# Interface replacements in an antibody Fv against a DUF3791 protein

The starting design is an antibody Fv that, as modelled, sits over a largely helical stretch of its target, a DUF3791 domain-containing protein from Prevotellaceae. Every structure and outcome here is computed, with each effect judged by comparing predicted interfaces rather than by experiment.

Target: MDKIRYINMCITQFGKAFGMPSDMSFNYLKEHKALDFIDECYAAEHLLSLDDAIHDMLIISRRNGGTI

Starting design: VH: QVKLVESGGGVVQPGRSLRLSCEASGFTVSDYDIHWVRQAPGKGLEWVAVIESDDDEKYYADSVKGRFTISRDNSKNTVFMQMDSLRAEDTAVYYCHRGPFEGGELKDYWGQGTLVTVSS VL: DIQMTQSPSTLSASVGDRVTITCRASQFIYYFLAWYQQKPGKAPKLLIYKSDRLKSGVPSRFSGSGSETHFTLTISSLQPDDVATYYCQEIKSYPFTFGQGTKVEIK

A model of the two together, with the target as the first chain:
Amino acid sequence: MDKIRYINMCITQFGKAFGMPSDMSFNYLKEHKALDFIDECYAAEHLLSLDDAIHDMLIISRRNGGTI
Amino acid sequence: QVKLVESGGGVVQPGRSLRLSCEASGFTVSDYDIHWVRQAPGKGLEWVAVIESDDDEKYYADSVKGRFTISRDNSKNTVFMQMDSLRAEDTAVYYCHRGPFEGGELKDYWGQGTLVTVSS
Amino acid sequence: DIQMTQSPSTLSASVGDRVTITCRASQFIYYFLAWYQQKPGKAPKLLIYKSDRLKSGVPSRFSGSGSETHFTLTISSLQPDDVATYYCQEIKSYPFTFGQGTKVEIK
């Protein structure tokens, strides 16, 4: 899978899971280091289920000041 | 039921080329990431390359980048590795590998390996 | 690239001994680590994935622990069938780097 498409899918599906438009999801994940995480760990994360990837991004966001 | 079989190894001089094949059975090869892992005689394992499922995205170890090309022919259910500009340090058994993990289940399948010897 | 440093290089122990192999990553790899067993002339076999998850069919005397940069594989009671070389592999980012291996022998 194309890495950029995968990351965009994660952003969109994170927003869907937590009731955010994609632009808000992008800003939230960027601010709380979760975009850095998914970029850095793409090779591992694309092998997981989408739900697992969203859960990992949520955990990383919470560790970096996220409130969701 | 799942099986990977490598072929195409042999003895070649430095600077020459070889093409390795990894024929899959018991699964559709394009549905999974397929890796090449090599092992020089008496040495450890080295990851070489991957072709990802569906979109054919490819990644290579720095030691082979620009010289090796991984590809897939879905009509033959086979992954290839074209190895150009071979060097003595490329001498190894080359394994085709599906894994190390995929969501949910046991996902570790290896071929038997094929030997490539690069010597003058 | 992530460097994986595995120790010891060789380990000799008696049947029934507790054996511990360590692996250190040069970068933070979360829990993205696998352990493999390889016997001479054979392809490797996965033992443990995600640092501490035992693959189905692997004997319960094998266990993994660790996260971030420090990981261990433990064999609680070494058996003759466990004579092999063991490798860790980070699976966080390409290239998926292996440790250099630990050869386990019976005294």

Numbering is sequential along each chain and follows no antibody scheme. Light-chain Tyr30, Phe32, Lys92, Tyr94 and Phe96 cover the target surface from Phe37 to Glu45, and light-chain Tyr31 hydrogen-bonds to target Asp56. Heavy-chain Asp33 hydrogen-bonds to target His46, CDR-H2 meets the target's N-terminus and Tyr42, and CDR-H3 lies along target Leu47 and Leu48. Each mutant is made from, and compared with, the best design so far, called the working design.

## 1. Heavy-chain F101Y, light-chain I91K

This pair of replacements is predicted to be neutral, and the working design stands. In CDR-H3, Phe101 rests against target Leu47 and Leu48, whereas tyrosine only grazes Leu47, so that hydrophobic contact may contribute little. In CDR-L3, Lys91 is as marginal to target Ala43 and Ala44 as isoleucine.

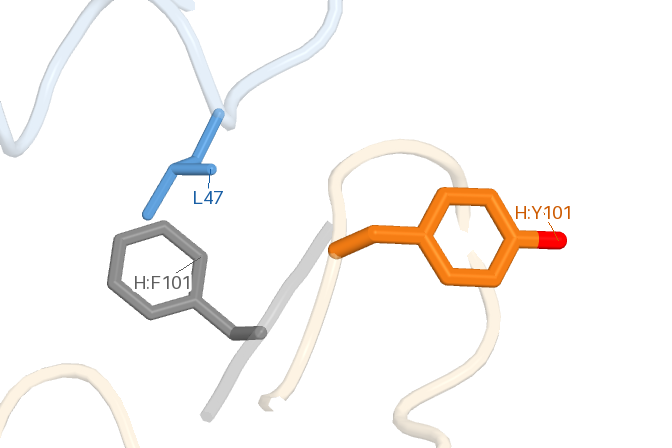
Heavy-chain F101Y near target Leu47, with the old binder laid onto the new pose, the old side chain gray, the new one orange and target residues blue. Each close-up shows one of several predicted models, with close polar atoms joined by dashes; the discussion ignores those that don't recur across predictions.

## 2. Heavy-chain D33Y, light-chain K50V

With these replacements the mutant is far less likely to bind, by the model, and cannot be placed reliably. Tyrosine puts a bulky ring where Asp33 in CDR-H1 hydrogen-bonds to target His46. Valine shortens the CDR-L2 side chain that lies against target Leu48. Either change could be responsible.

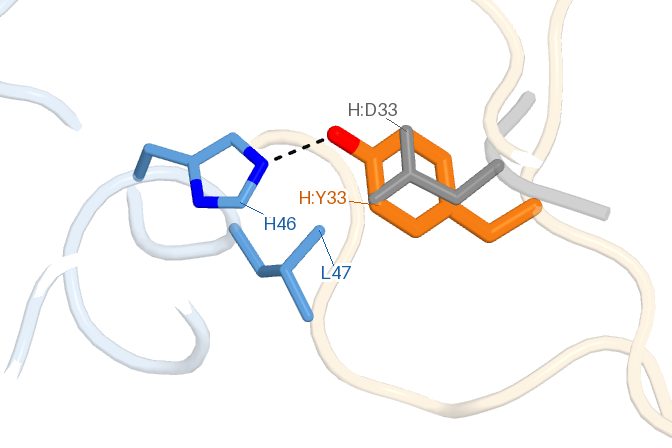
Heavy-chain D33Y with target His46 and Leu47.

## 3. Heavy-chain D33E, D55Y and F101M, light-chain Y94F

Together these replacements are predicted to be strongly deleterious. Glu33 meets target Leu47 instead of bonding to His46, Tyr55 trades a salt bridge with target Arg5 for a hydrogen bond, and Met101 makes no lasting contact. Light-chain Phe94 still covers target Ala43. Heavy-chain Glu52 and Ser53 also lose their bonds to target Met1, suggesting a broadly loosened heavy-chain grip.

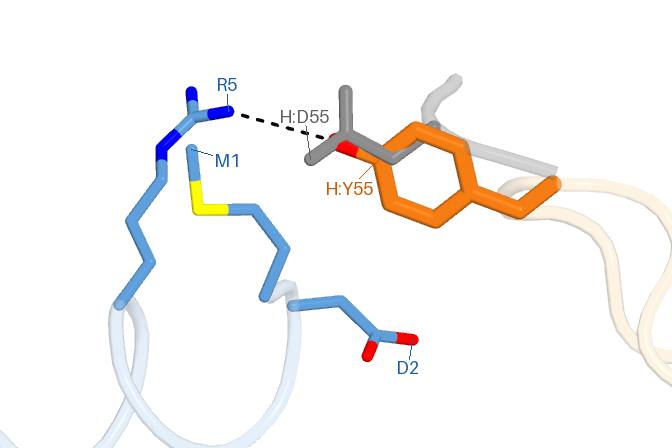
Heavy-chain D55Y with target Met1, Asp2 and Arg5.

## 4. Light-chain F32Y and S51A

The mutant carrying both replacements is less likely to bind, by the model. In CDR-L1, Tyr32 keeps the contacts with target Cys41, Ala44 and Glu45, reaches Phe37 and hydrogen-bonds to Glu45. Position 51 stays off the target. These contacts do not explain the decline, although partly burying a hydroxyl may carry a cost.

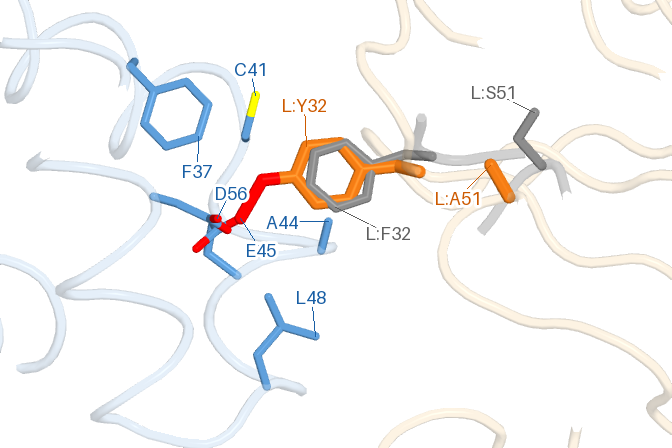
Light-chain F32Y and S51A with target Phe37, Cys41, Ala44, Glu45, Leu48 and Asp56.

## 5. Heavy-chain E52D, light-chain Y31I

A strongly deleterious effect is predicted for this pair. Heavy-chain Glu52 hydrogen-bonds to target Tyr42 and the Met1 backbone, but aspartate, one methylene shorter, only brushes His46. Neighboring Ser53 and Asp55 also release Met1. Light-chain Ile31 gives up the bond to target Asp56, which Tyr30 takes over, so the shortened acid seems the likelier cause.

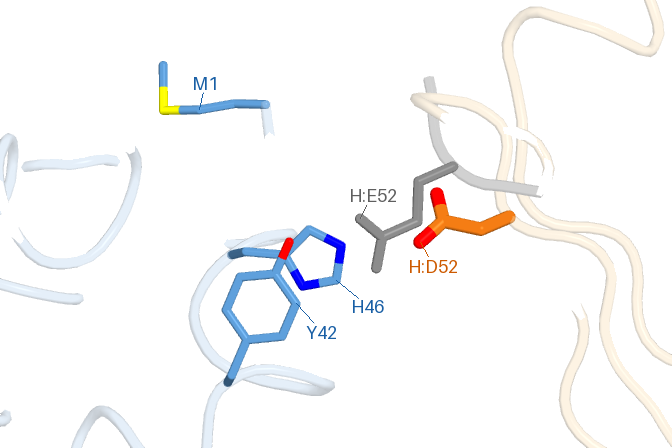
Heavy-chain E52D with target Met1, Tyr42 and His46.

## 6. Light-chain Y30K and F32N

These replacements leave the mutant much less likely to bind, by the model, and its placement uncertain. They remove the CDR-L1 rings covering target Phe37, Cys41 and Ala44. A charged lysine and a small polar asparagine are probably poor partners for that nonpolar patch.

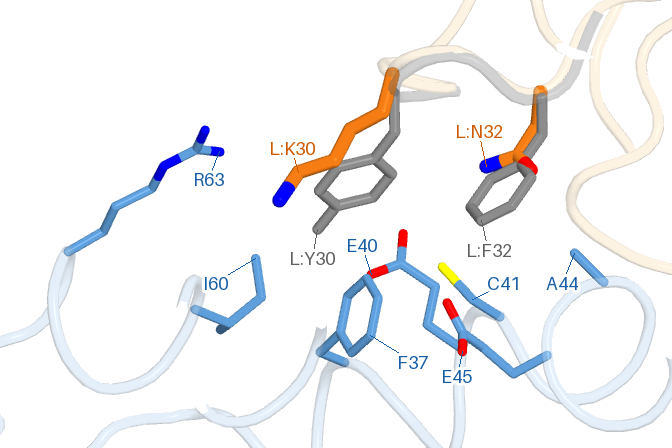
Light-chain Y30K and F32N, laid onto the earlier design's pose, with target residues including Phe37, Cys41 and Ala44.

## 7. Heavy-chain G103A, light-chain Y30L

This combination is predicted to be deleterious. Heavy-chain Ala103 preserves the backbone hydrogen bond to target Leu47. Light-chain Leu30 keeps target Phe37 but exchanges Cys41 for Asp56, while light-chain Phe28 gains contact with target Phe37, Ile60 and Arg63. Across the interface, CDR-H2 loses bonds to target Met1 and Arg5, which suggests that the whole Fv shifts.

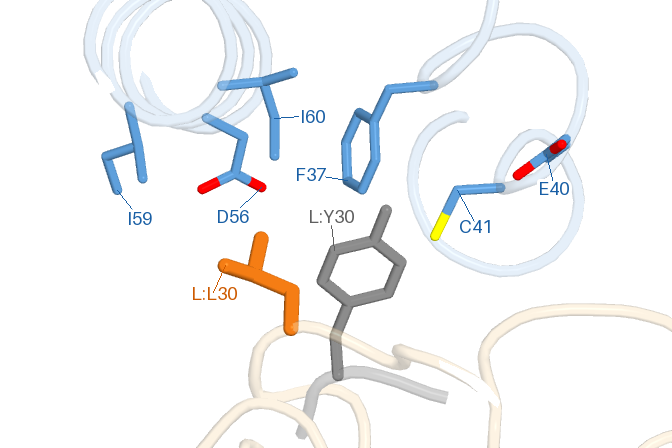
Light-chain Y30L with target residues including Phe37, Cys41 and Asp56.

## 8. Light-chain F32L, S93R, Y94F and F96Y

By the model, this mutant is far less likely to bind, and no dependable complex emerges. Leucine removes the flat ring over target Cys41, Ala44 and Glu45. Around target Ala43, CDR-L3 gains a long arginine, loses a hydroxyl at position 94 and adds one at 96. The effects cannot be separated.

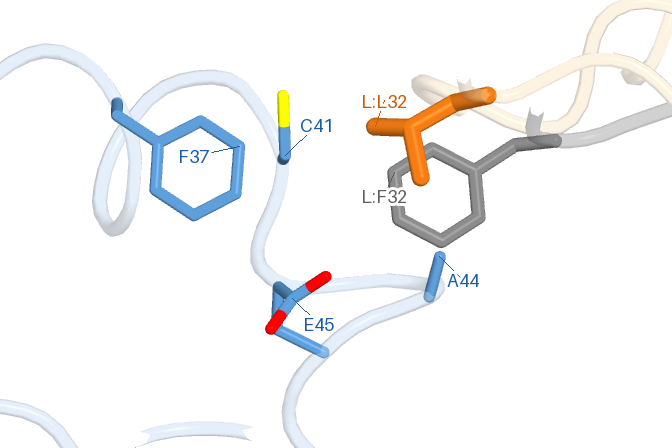
Light-chain F32L with target Phe37, Cys41, Ala44 and Glu45.

## 9. Heavy-chain Y59N, F101M and G103V, light-chain F32G

The prediction for this set is strongly deleterious, with no trustworthy binding geometry. Glycine strips away the light-chain ring over target Cys41 and Ala44. Branched Val103 may strain the CDR-H3 backbone that bonds to target Leu47. Heavy-chain positions 59 and 101 also lose rings, beside target Tyr42 and Leu47 respectively.

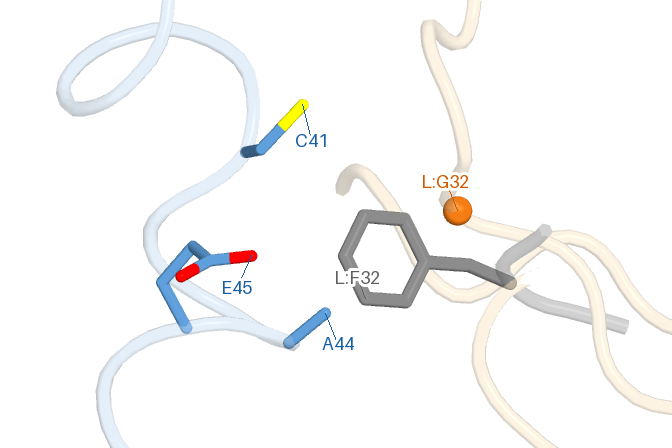
Light-chain F32G with target Cys41, Ala44 and Glu45.

## 10. Light-chain Y30G and Y31F

These neighboring replacements make binding far less likely, by the model, and leave the pose unresolved. Gly30 has no side chain to cover target Phe37 and Cys41, and Phe31 lacks the hydroxyl that bonds to target Asp56. Losing the ring fits the declines seen with lysine and leucine at position 30, though none isolates it.

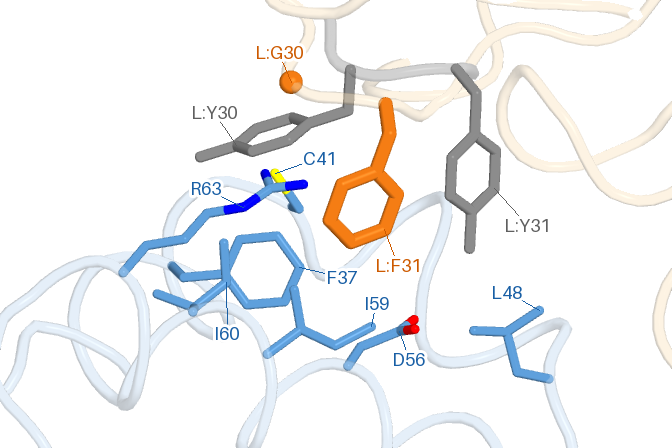
Light-chain Y30G and Y31F with target residues including Phe37, Cys41 and Asp56.

## 11. Heavy-chain S53H, light-chain Y94A

The two replacements are predicted to be highly deleterious, and the Fv finds no reliable position. Heavy-chain Ser53 bonds to target Met1 through its backbone, a close approach that histidine might obstruct. Light-chain Ala94 removes a ring from target Ala43, plausibly leaving a gap.

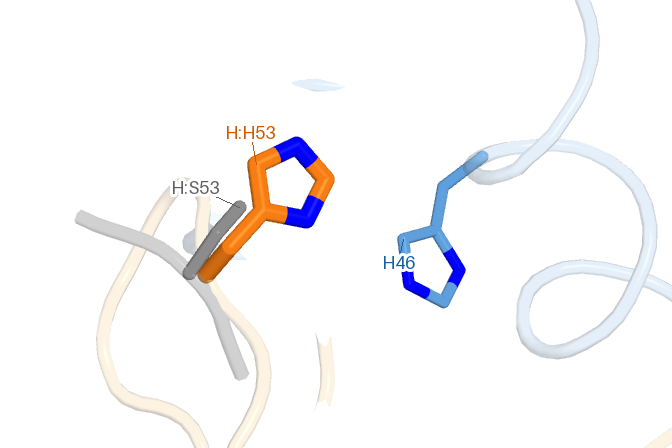
Heavy-chain S53H, laid onto the earlier design's pose, with target His46.

## 12. Heavy-chain Y59N, light-chain Y94W

This mutant is less likely to bind, by the model. Light-chain Trp94 keeps target Ala43 and extends to His46, while heavy-chain Asn59 loses a faint contact with target Tyr42. Heavy-chain Glu52 also loses its packing against Tyr42 and its bond to Met1, and Asp55 its salt bridge to target Arg5. The larger ring may displace CDR-H2.

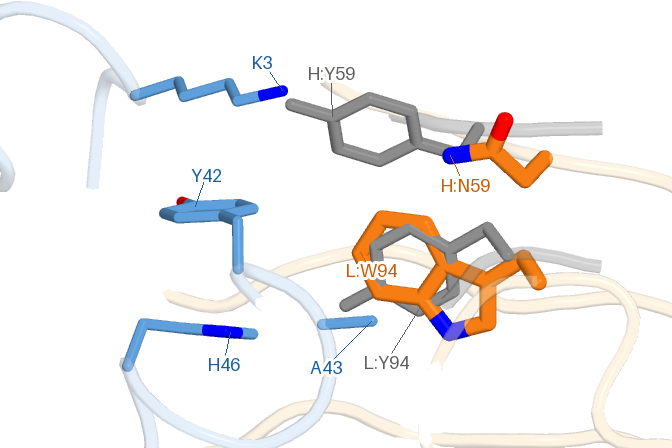
Light-chain Y94W and heavy-chain Y59N with target Lys3, Tyr42, Ala43 and His46.

## 13. Light-chain D52S and I91L

The pair is predicted to be beneficial, and this mutant becomes the working design. Light-chain position 52 makes no steady contact either way, and Leu91 only skims target Ala43 and Ala44, as isoleucine does. The contacts do not explain the gain, but removing a negative charge may suit this acidic face of the target.

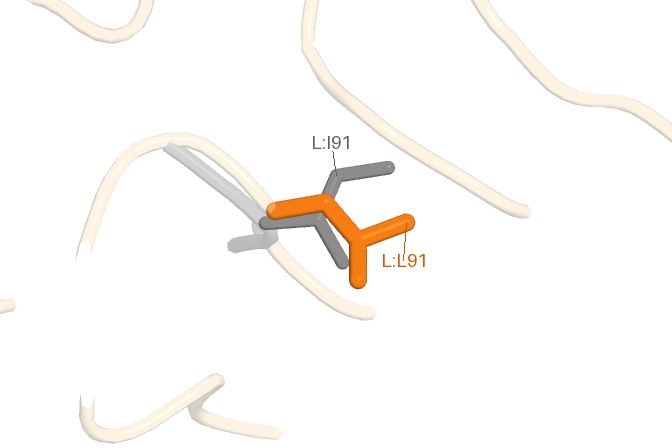
Light-chain I91L, with no target residue close enough to be drawn.

## 14. Heavy-chain F101D, light-chain Y49W

With both replacements the Fv is more likely to bind, by the model, and both are carried forward. Heavy-chain Asp101 retains only slight contact with target Leu47. In the light-chain framework, Tyr49 merely grazes target Ala44, whereas tryptophan covers Leu47 and Leu48. Heavy-chain Glu102 gains a backbone bond to Leu47 and contact with Leu48, despite approaching the like charge of target Asp52. Coverage of the leucines appears to be redistributed.

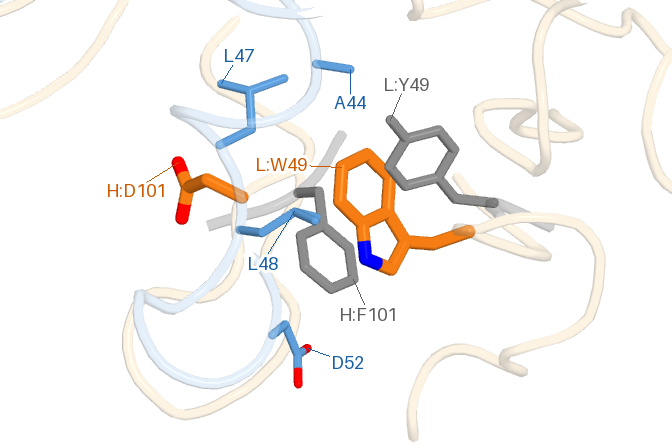
Heavy-chain F101D and light-chain Y49W with target Ala44, Leu47, Leu48 and Asp52.

## 15. Heavy-chain D33E and S53K, light-chain L91Q and S93G

These replacements are predicted to be strongly deleterious. Heavy-chain Glu33 keeps the bond to target His46 and adds Leu47, but Lys53 loses the backbone bond to target Met1. Light-chain Gln91 and Gly93 remain peripheral. Light-chain Trp49 releases target Leu47, and Lys50 loses a salt bridge to target Asp52. The longer heavy-chain side chains may disturb the fit.

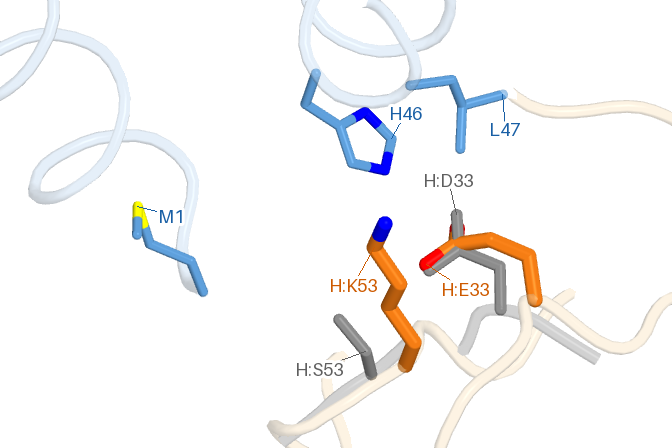
Heavy-chain D33E and S53K with target Met1, His46 and Leu47.

## 16. Heavy-chain D55S and P100G, light-chain Y31A and W49Y

A beneficial effect is predicted, and all four replacements enter the working design. Heavy-chain Ser55 bonds to the backbone of target Met1 rather than Asp2, and heavy-chain Glu57 no longer sits near Asp2, plausibly easing repulsion. Gly100 stays marginal but may let CDR-H3 relax, since Asp101 takes over the Leu47 backbone bond from Glu102 and meets target Leu48 and Ser49. Light-chain Ala31 forfeits the bond to target Asp56, and the restored Tyr49 touches Leu48. No single replacement can be credited.

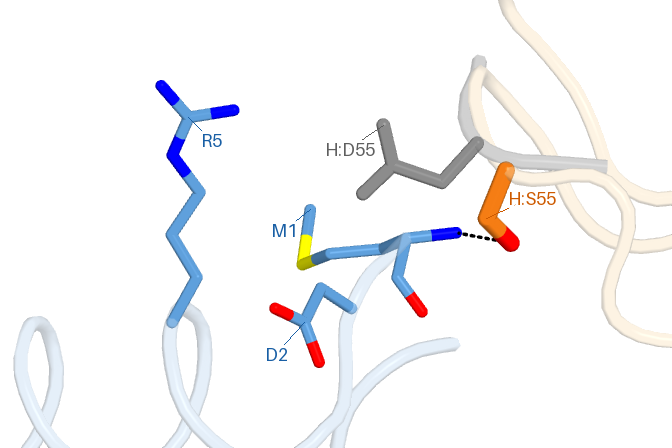
Heavy-chain D55S with target Met1, Asp2 and Arg5.

## 17. Heavy-chain D54G and G103D

This pair is predicted to be neutral and is not retained. Gly54 only brushes target Met1, where aspartate has no steady contact. Position 103 is now clear of the target with either residue, which probably explains the tolerance.

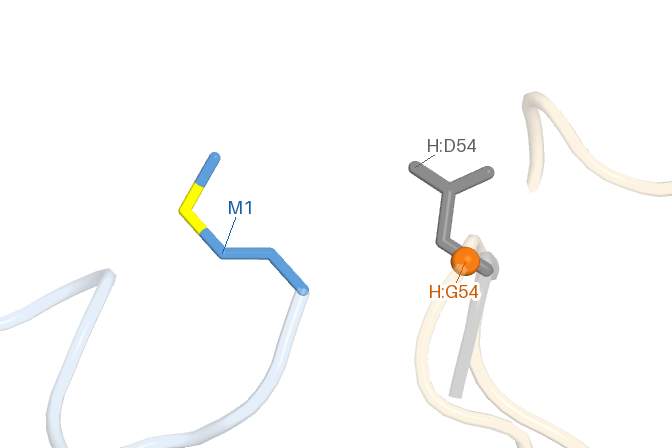
Heavy-chain D54G with target Met1.

## What the predictions favor

The best design overall is mutant 16, which carries heavy-chain D55S, P100G and F101D and light-chain Y31A, D52S and I91L. By the model, it is far more likely to bind than the starting design, and its interface is predicted with confidence.

Final design: VH: QVKLVESGGGVVQPGRSLRLSCEASGFTVSDYDIHWVRQAPGKGLEWVAVIESDSDEKYYADSVKGRFTISRDNSKNTVFMQMDSLRAEDTAVYYCHRGGDEGGELKDYWGQGTLVTVSS VL: DIQMTQSPSTLSASVGDRVTITCRASQFIYAFLAWYQQKPGKAPKLLIYKSSRLKSGVPSRFSGSGSETHFTLTISSLQPDDVATYYCQELKSYPFTFGQGTKVEIK

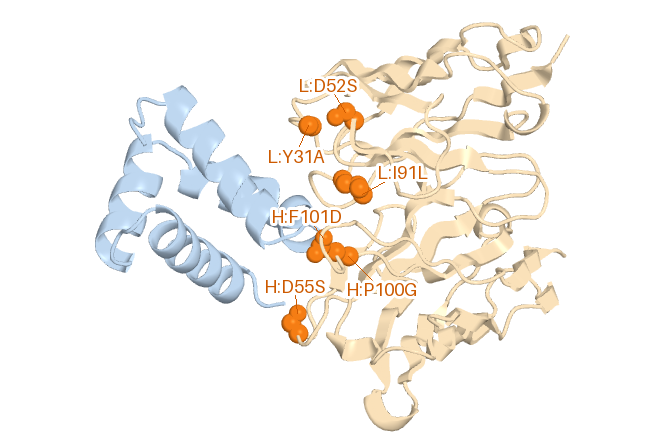
The final complex, with the target pale blue, the binder pale orange and side chains that differ from the start as orange spheres.

The predictions favor aromatic light-chain residues over the target's nonpolar patch: Tyr30 and Phe32 on Phe37 and Cys41, and Tyr94 and Phe96 on Ala43. Basic residues meet the surrounding acids, with light-chain Lys92, Lys50 and Arg53 pairing with target Glu40, Asp56 and Asp52 respectively, although their individual contributions are untested.

The favored heavy chain offers precisely sized polar groups: Asp33 for target His46, Glu52 for Tyr42, and small serines at 53 and 55 for Met1. CDR-H3 supplies a backbone bond to target Leu47, while light-chain Tyr49 and Lys50 cover Leu48. Rings at heavy-chain 101 and light-chain 31 appear dispensable.

Because replacements always come in groups, the cautions are inferences. The predictions disfavor replacing the rings at light-chain 30, 32 and 94, even with other aromatics at the latter two, and enlarging heavy-chain 33 or 53 or shortening heavy-chain Glu52.